# Substitutions at a nanobody's interface with ThiS

The starting design was a nanobody modelled with all three CDR loops against the sulfur carrier protein ThiS from Bacillales.

Target sequence: MNIKVNEETMDVPADLKTIEDFRVHFNLAEKKAMIEHNEVALKPEEYEQTALAEGDQILVMRFVGGG

Starting nanobody: QVQLVESGGGVVQPGRSLRLSCAASGFISSADEMGWYRQAPGKQRELVASILIRYGITYYADSVKGRFTISRDNSKNTMYLQMNSLKPEDTAVYYCAKISDDILTGTYVVWGQGTQVTVSS

Computed backbone of the complex, before any changes:
């Protein structure tokens, strides 16, 4: 499955069904990061309910000043 | 590949102003953070101000809050640091930085070469 992450195309396992599955796959749950899915900023409670699909665009951003 | 070039440093008296510029060559992702760091002799490099490109959210160190302003001109791919009410304690080499996350390999930083700011009477 091909998606864009931070404006770069990548191939990810097709069994990643949700944004939470994506976060677990890349070990993002350990970090305080902001996630934007197809130009929509997600709240943490929305991660499990948001489907990941072919051609999706994801931005993963850290909090400013956190290095 | 991105390269950062700082300019605008100099020698000024206390209470004066300087504006630093950071010209970026290459692509800057909207997910990137850009910032200004400084390093005084014998001290570690410290974060002065930063901006998250996507949302324009800014951060300032307590020592410069209210005196320094970070801004960006999207059309010129250039970041600025307006430094007002300069103090001798602001004397340092100032570095422009781009902080990026590669989701596979982790966080990395691109540094400029630095520009000297000296505040003395």
């Amino acid at each position: 499955m091909n998606i864009k992450v931070n404006e770069e195309t990548m191939d990810v396992p097709a069994d990643l069904k949700t944004i939470e599955d994506f976060r677990v796959h890349f070990n993002l749950a350990e970090k305080k990061a902001m996630i934007e899915h197809n130009e929509v900023a997600l709240k943490p409670e929305e991660y499990e309910q948001t489907a990941l699909a072919e051609g999706d665009q994801i931005l993963v951003m850290r909090f400013v000043g956190g290095g | 590949q991105v390269q950062l070039v700082e300019s605008g440093g100099g020698v000024v008296q206390p209470g004066r102003s300087l504006r630093l510029s950071c010209a970026a060559s290459g692509f800057i992702s909207s997910a990137d953070e850009m910032g200004w760091y400084r390093q005084a002799p014998g001290k570690q490099r410290e974060l002065v101000a930063s901006i998250l490109i996507r949302y324009g959210i800014t951060y300032y160190a307590d020592s410069v809050k209210g005196r320094f302003t970070i801004s960006r001109d999207n059309s010129k791919n250039t970041m600025y640091l307006q430094m007002n009410s300069l103090k001798p304690e602001d004397t340092a080499v100032y570095y422009c930085a781009k902080i990026s996350d590669d989701i596979l390999t982790g966080t990395y930083v691109v540094w400029g070469q630095g520009t000297q700011v000296t505040v003395s009477s």

Residues are numbered sequentially along each chain, not by an antibody scheme. In CDR1, S29 and S30 hydrogen-bonded to target E7. In CDR2, R54 and Y55 engaged target E36 and lay against the target's M61. In CDR3, I103 settled among target V5, M10, F22, F26 and L28, while D101 and T107 held target R62.

Every structure and every effect on binding described here came from computation rather than experiment. Each variant was built on the running best and compared with it.

## F27→K

F27→K in CDR1 was predicted to be harmless. The phenylalanine had only grazed target E7, whereas lysine formed a salt bridge with it. That brought no advantage, perhaps because water competes for such charges, and the substitution was not kept.

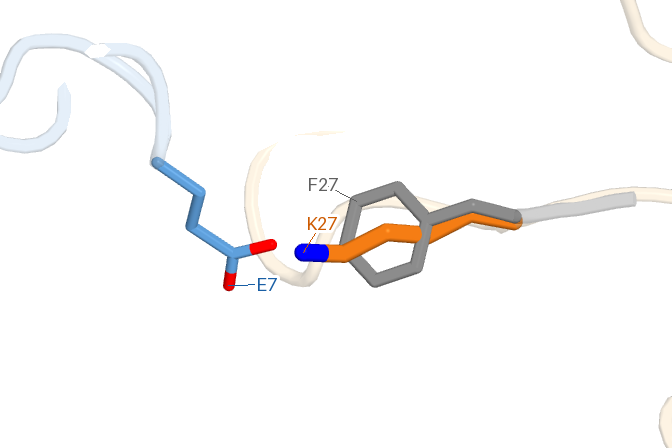
F27→K beside target E7, with the old side chain gray, the new one orange and the target blue. Here and below, any dashes link polar atoms that lie close in one sampled model; the discussion ignores those that don't recur across predictions.

## S50→N

In CDR2, S50→N was predicted to be neutral and was set aside. Serine had scarcely reached target V64; the longer asparagine rested against target F63 without improving the design.

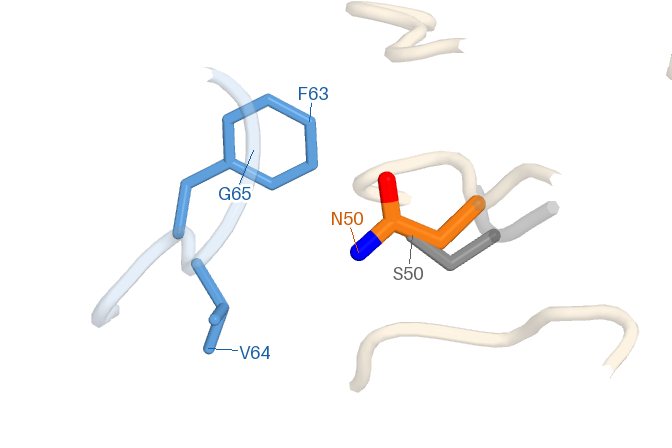
S50→N with target F63, V64 and G65.

## S29→H and S30→Y

Together, S29→H and S30→Y were predicted to be harmless, but were not retained. The serines' hydrogen bonds to target E7 disappeared: histidine lay against target N6 and E7, and tyrosine found no stable partner. New packing elsewhere, against target M34, F63 and V64, may have compensated.

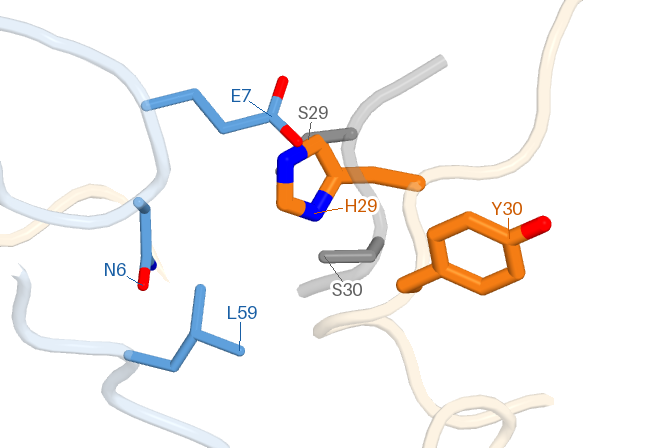
S29→H and S30→Y with target N6, E7 and L59.

## S50→F and R54→L

The combination of S50→F and R54→L was predicted to be very harmful and was rejected. It yielded no reliable pose. Leucine could not reproduce the arginine's salt bridge to target E36, a plausible cause, although the bulky ring at binder position 50 may have contributed.

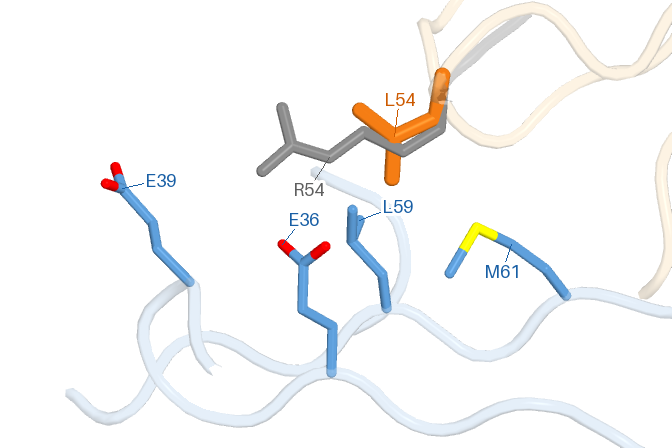
R54→L laid onto the earlier design's pose, with target E36, E39, L59 and M61.

## S29→D and Y55→F

S29→D with Y55→F was predicted to be harmful and was dropped. The variant could not be placed with confidence. Aspartate would bring a negative charge near target E7, and phenylalanine lacks a hydroxyl to bond with target E36; either could explain the loss.

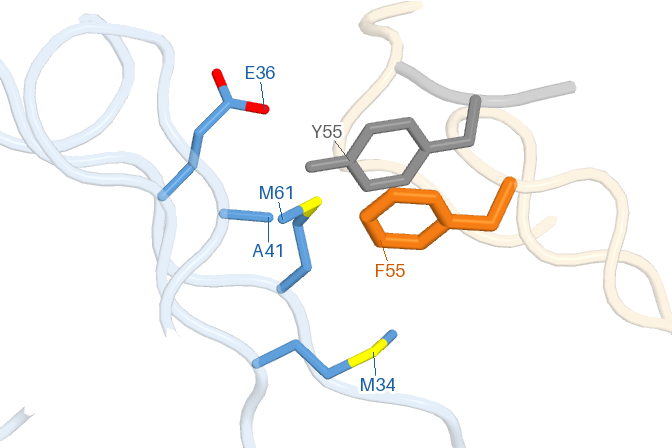
Y55→F with target M34, E36, A41 and M61.

## S50→V

The prediction for S50→V was neutral, so serine stayed. A glancing contact with target V64 became an equally faint one with target G65.

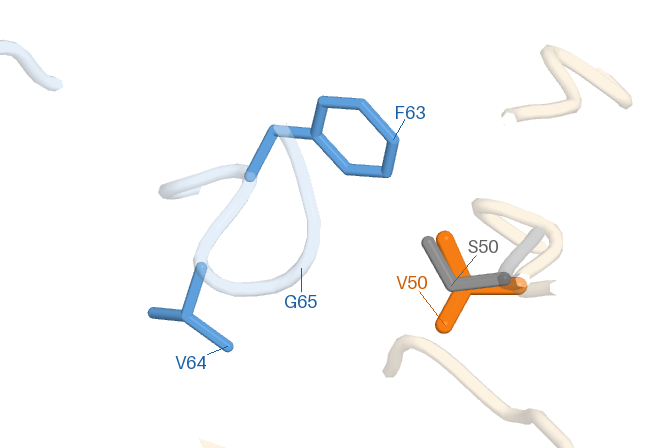
S50→V with target F63, V64 and G65.

## R54→N and T107→D

Pairing R54→N with T107→D was predicted to be severely harmful, and neither was kept. No trustworthy pose emerged, but the charges suggested a reason: the binder lost a positive partner for target E36. The effect of aspartate, where threonine had bonded to target R62, could not be separated.

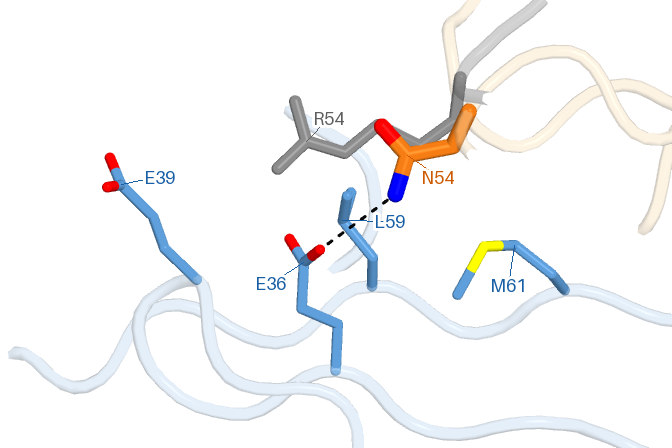
R54→N with target E36, E39, L59 and M61.

## F27→N

F27→N was predicted to be harmless and left the running best unchanged. Asparagine gave up even the light touch on target E7. With aromatic, charged and neutral polar side chains faring alike, this binder position appeared to contribute little.

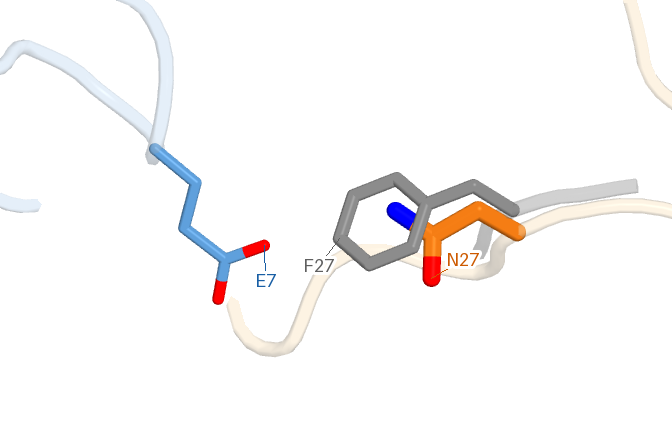
F27→N beside target E7.

## Y59→W and I103→Y

The variant carrying Y59→W and I103→Y was predicted to be neutral and was not adopted. Tryptophan added a hydrogen bond to the backbone of target G65 and reached target G66. The new tyrosine kept contact with target V5, M10 and F26 but lost F22 and L28, so gains and losses may have cancelled.

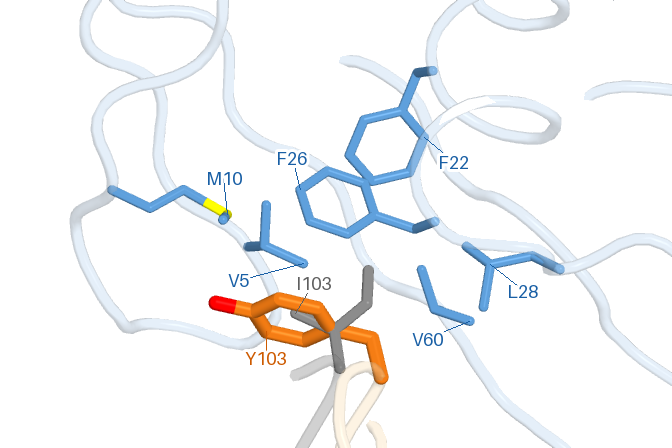
I103→Y with target V5, M10, F22, F26, L28 and V60.

## S50→L

S50→L was predicted to be harmless. Leucine pressed against target V64 and G65 more fully than serine had, yet extra packing on this probably flexible tail earned nothing. The starting design remained the running best.

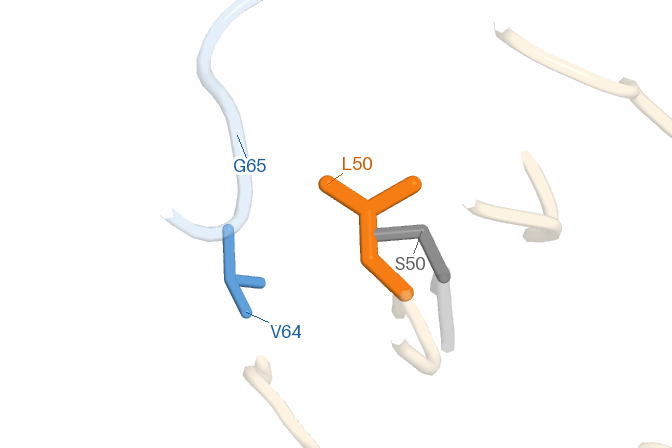
S50→L with target V64 and G65.

## I28→T and A31→S

In CDR1, I28→T and A31→S were jointly predicted to be neutral and went no further. Binder position 28 had no lasting target contact in either form, while position 31 shifted from target N6 to M61. Binder S30 lost a hydrogen bond to target E7 at no evident cost.

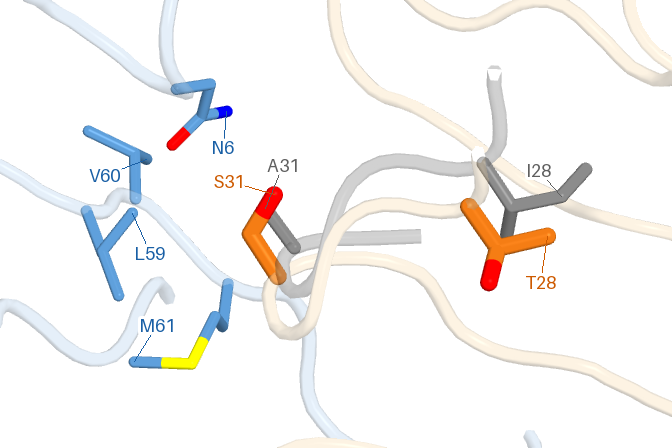
I28→T and A31→S with target N6, L59, V60 and M61.

## D102→S

D102→S in CDR3 was predicted to be helpful and became the running best. Aspartate had lacked a steady partner, but serine hydrogen-bonded to target E8, as did the backbone of binder I103. Removing a negative charge probably let the loop approach this glutamate. The gain came despite losses elsewhere, including contact between binder L104 and target F26.

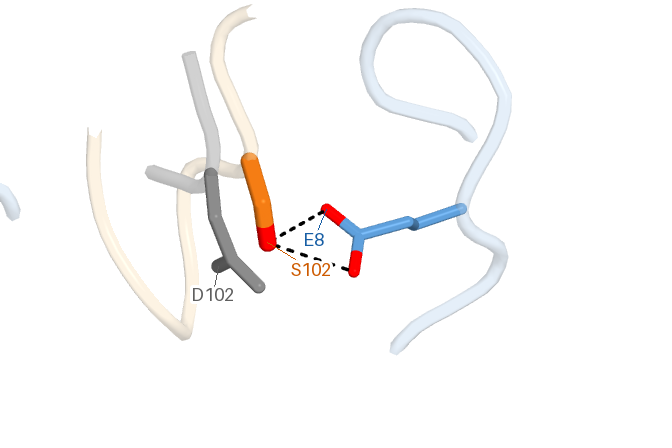
D102→S beside target E8.

## D101→N and I103→V

Together, D101→N and I103→V were predicted to be helpful, and both were carried forward. Asparagine preserved the backbone hydrogen bond to target N6 and lay against target R62 in place of the salt bridge. Valine retained the hydrophobic contacts with target V5, M10, F26 and L28 and added V60, though the backbone bond to target E8 was lost. A neutral side chain beside a smaller branched one may have suited this nonpolar patch, but neither could be credited alone.

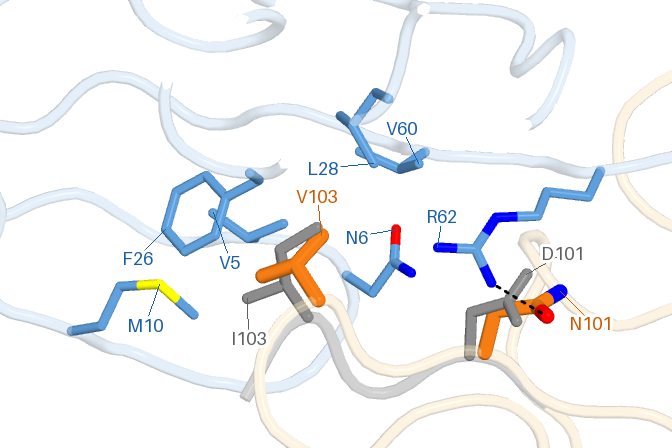
D101→N and I103→V with target V5, N6, M10, F26, L28, V60 and R62.

## Y55→F and I99→T

Y55→F with I99→T was predicted to be very harmful and was discarded. There was no dependable pose to inspect. Binder I99 had made no consistent target contact, so suspicion again fell on the tyrosine's hydrogen bond to target E36, although threonine might also have disturbed the shape of CDR3.

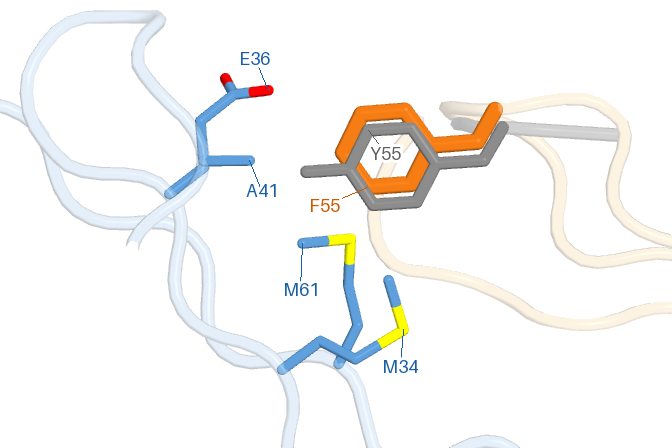
Y55→F with target M34, E36, A41 and M61.

## S50→E and T58→F

The CDR2 pair S50→E and T58→F was predicted to be harmful and was not kept. Glutamate sat against target V64, while phenylalanine, like threonine, merely brushed target F63. Placing a charge against a nonpolar side chain may have been costly, and binder A31 and E33 also lost contacts with target N6 and F63, respectively.

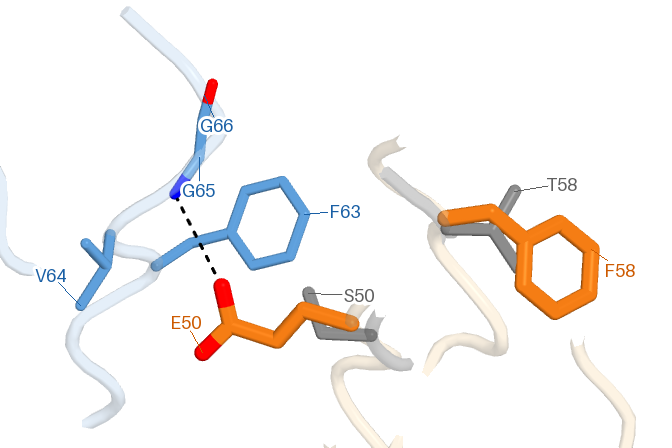
S50→E and T58→F with target F63, V64, G65 and G66.

## E33→S and Y59→V

Combining E33→S with Y59→V was predicted to be harmful, so the running best stood. Binder E33 and Y59 had both leaned on target F63; serine met target V64 instead, and valine only skimmed the tail. Binder L52 also lost target M34 and F63. The smaller side chains probably left the target's phenylalanine poorly covered.

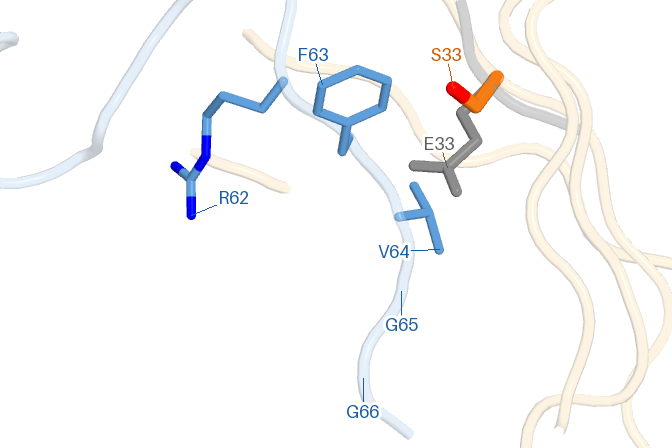
E33→S with target R62, F63, V64, G65 and G66.

## T107→S

On its own, T107→S was predicted to be harmful, and threonine stayed. In this background, both side chains made only marginal contact with target R62. Binder S29 lost its packing against target E7, but the contacts did not really explain why removing a methyl group mattered.

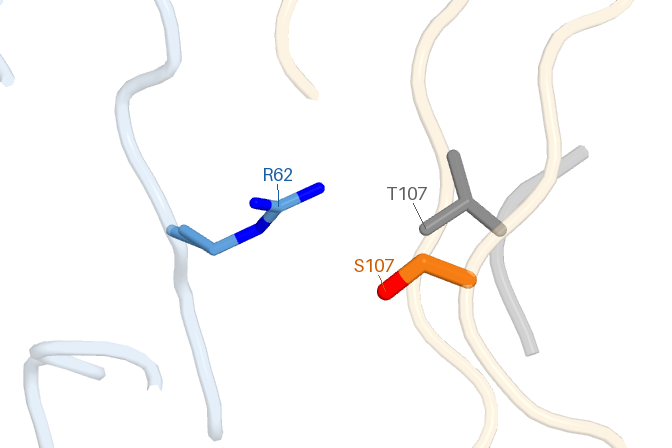
T107→S beside target R62.

## T58→I and L104→V

T58→I and L104→V together were predicted to be harmless and were not taken up. Isoleucine remained at the fringe of target F63, and valine lost the leucine's contact with target M10, which suggested that this contact was dispensable.

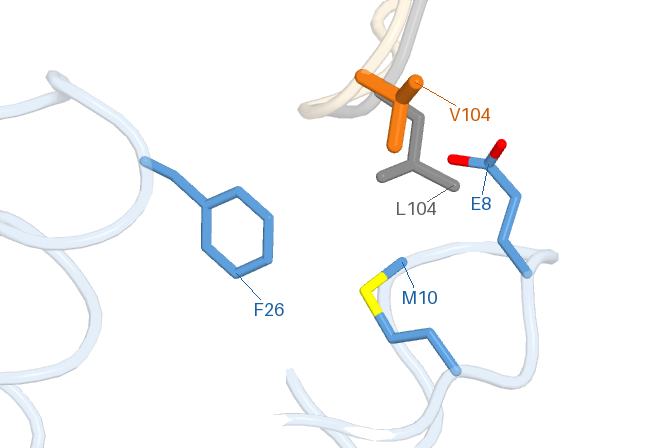
L104→V with target E8, M10 and F26.

## I57→L and N101→F

The variant with I57→L and N101→F was predicted to be helpful and became the running best. Leucine lay against target F63 just as isoleucine had. Phenylalanine kept the backbone bond to target N6 and the contact with target R62, and extended to target L28, K31 and V60. An aromatic ring suits hydrophobic side chains and the aliphatic stems of lysine and arginine, making it the likelier contributor, though it was never tested alone.

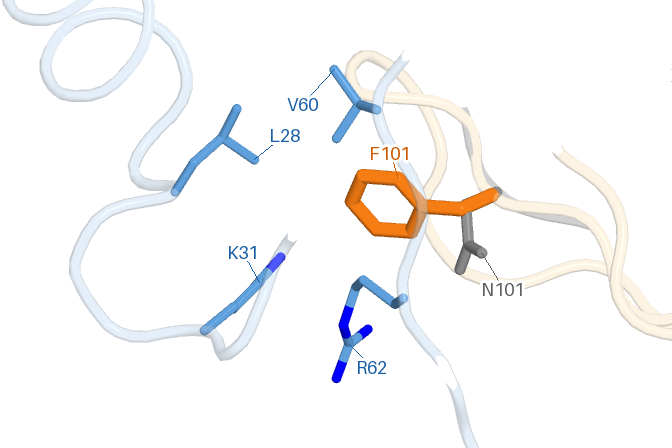
N101→F with target L28, K31, V60 and R62.

## The design with I57→L, D101→F, D102→S and I103→V

The overall best carried these substitutions and was predicted to bind far better than the start, with moderate confidence in its modelled interface.

Final nanobody: QVQLVESGGGVVQPGRSLRLSCAASGFISSADEMGWYRQAPGKQRELVASILIRYGLTYYADSVKGRFTISRDNSKNTMYLQMNSLKPEDTAVYYCAKISFSVLTGTYVVWGQGTQVTVSS

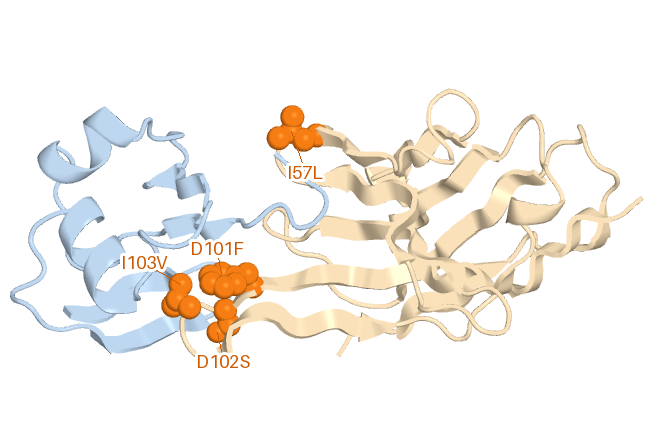
The final complex, with the target pale blue, the binder pale orange and side chains that differ from the start as orange spheres.

## What ThiS wants from a binder

The predictions favored a less acidic CDR3 that covered the target's hydrophobic patch. That meant an aromatic residue at binder position 101 against target L28 and V60, a small neutral hydrogen-bond donor at binder 102 facing target E8, and a compact nonpolar residue at binder 103 against target V5, M10 and F26. Threonine was preferred to serine at binder 107, for unclear reasons.

They also favored keeping binder R54 and Y55 as charged and hydroxyl-bearing partners for target E36, and binder E33 and Y59 along the target's tail, although all of that evidence came from paired substitutions. Binder positions 27 to 31 were tolerant, as was position 50 to asparagine, valine or leucine. The predictions argued against an acid facing target E8 and, less certainly, against an acid at binder 50, smaller side chains around target F63, or removing either partner of target E36.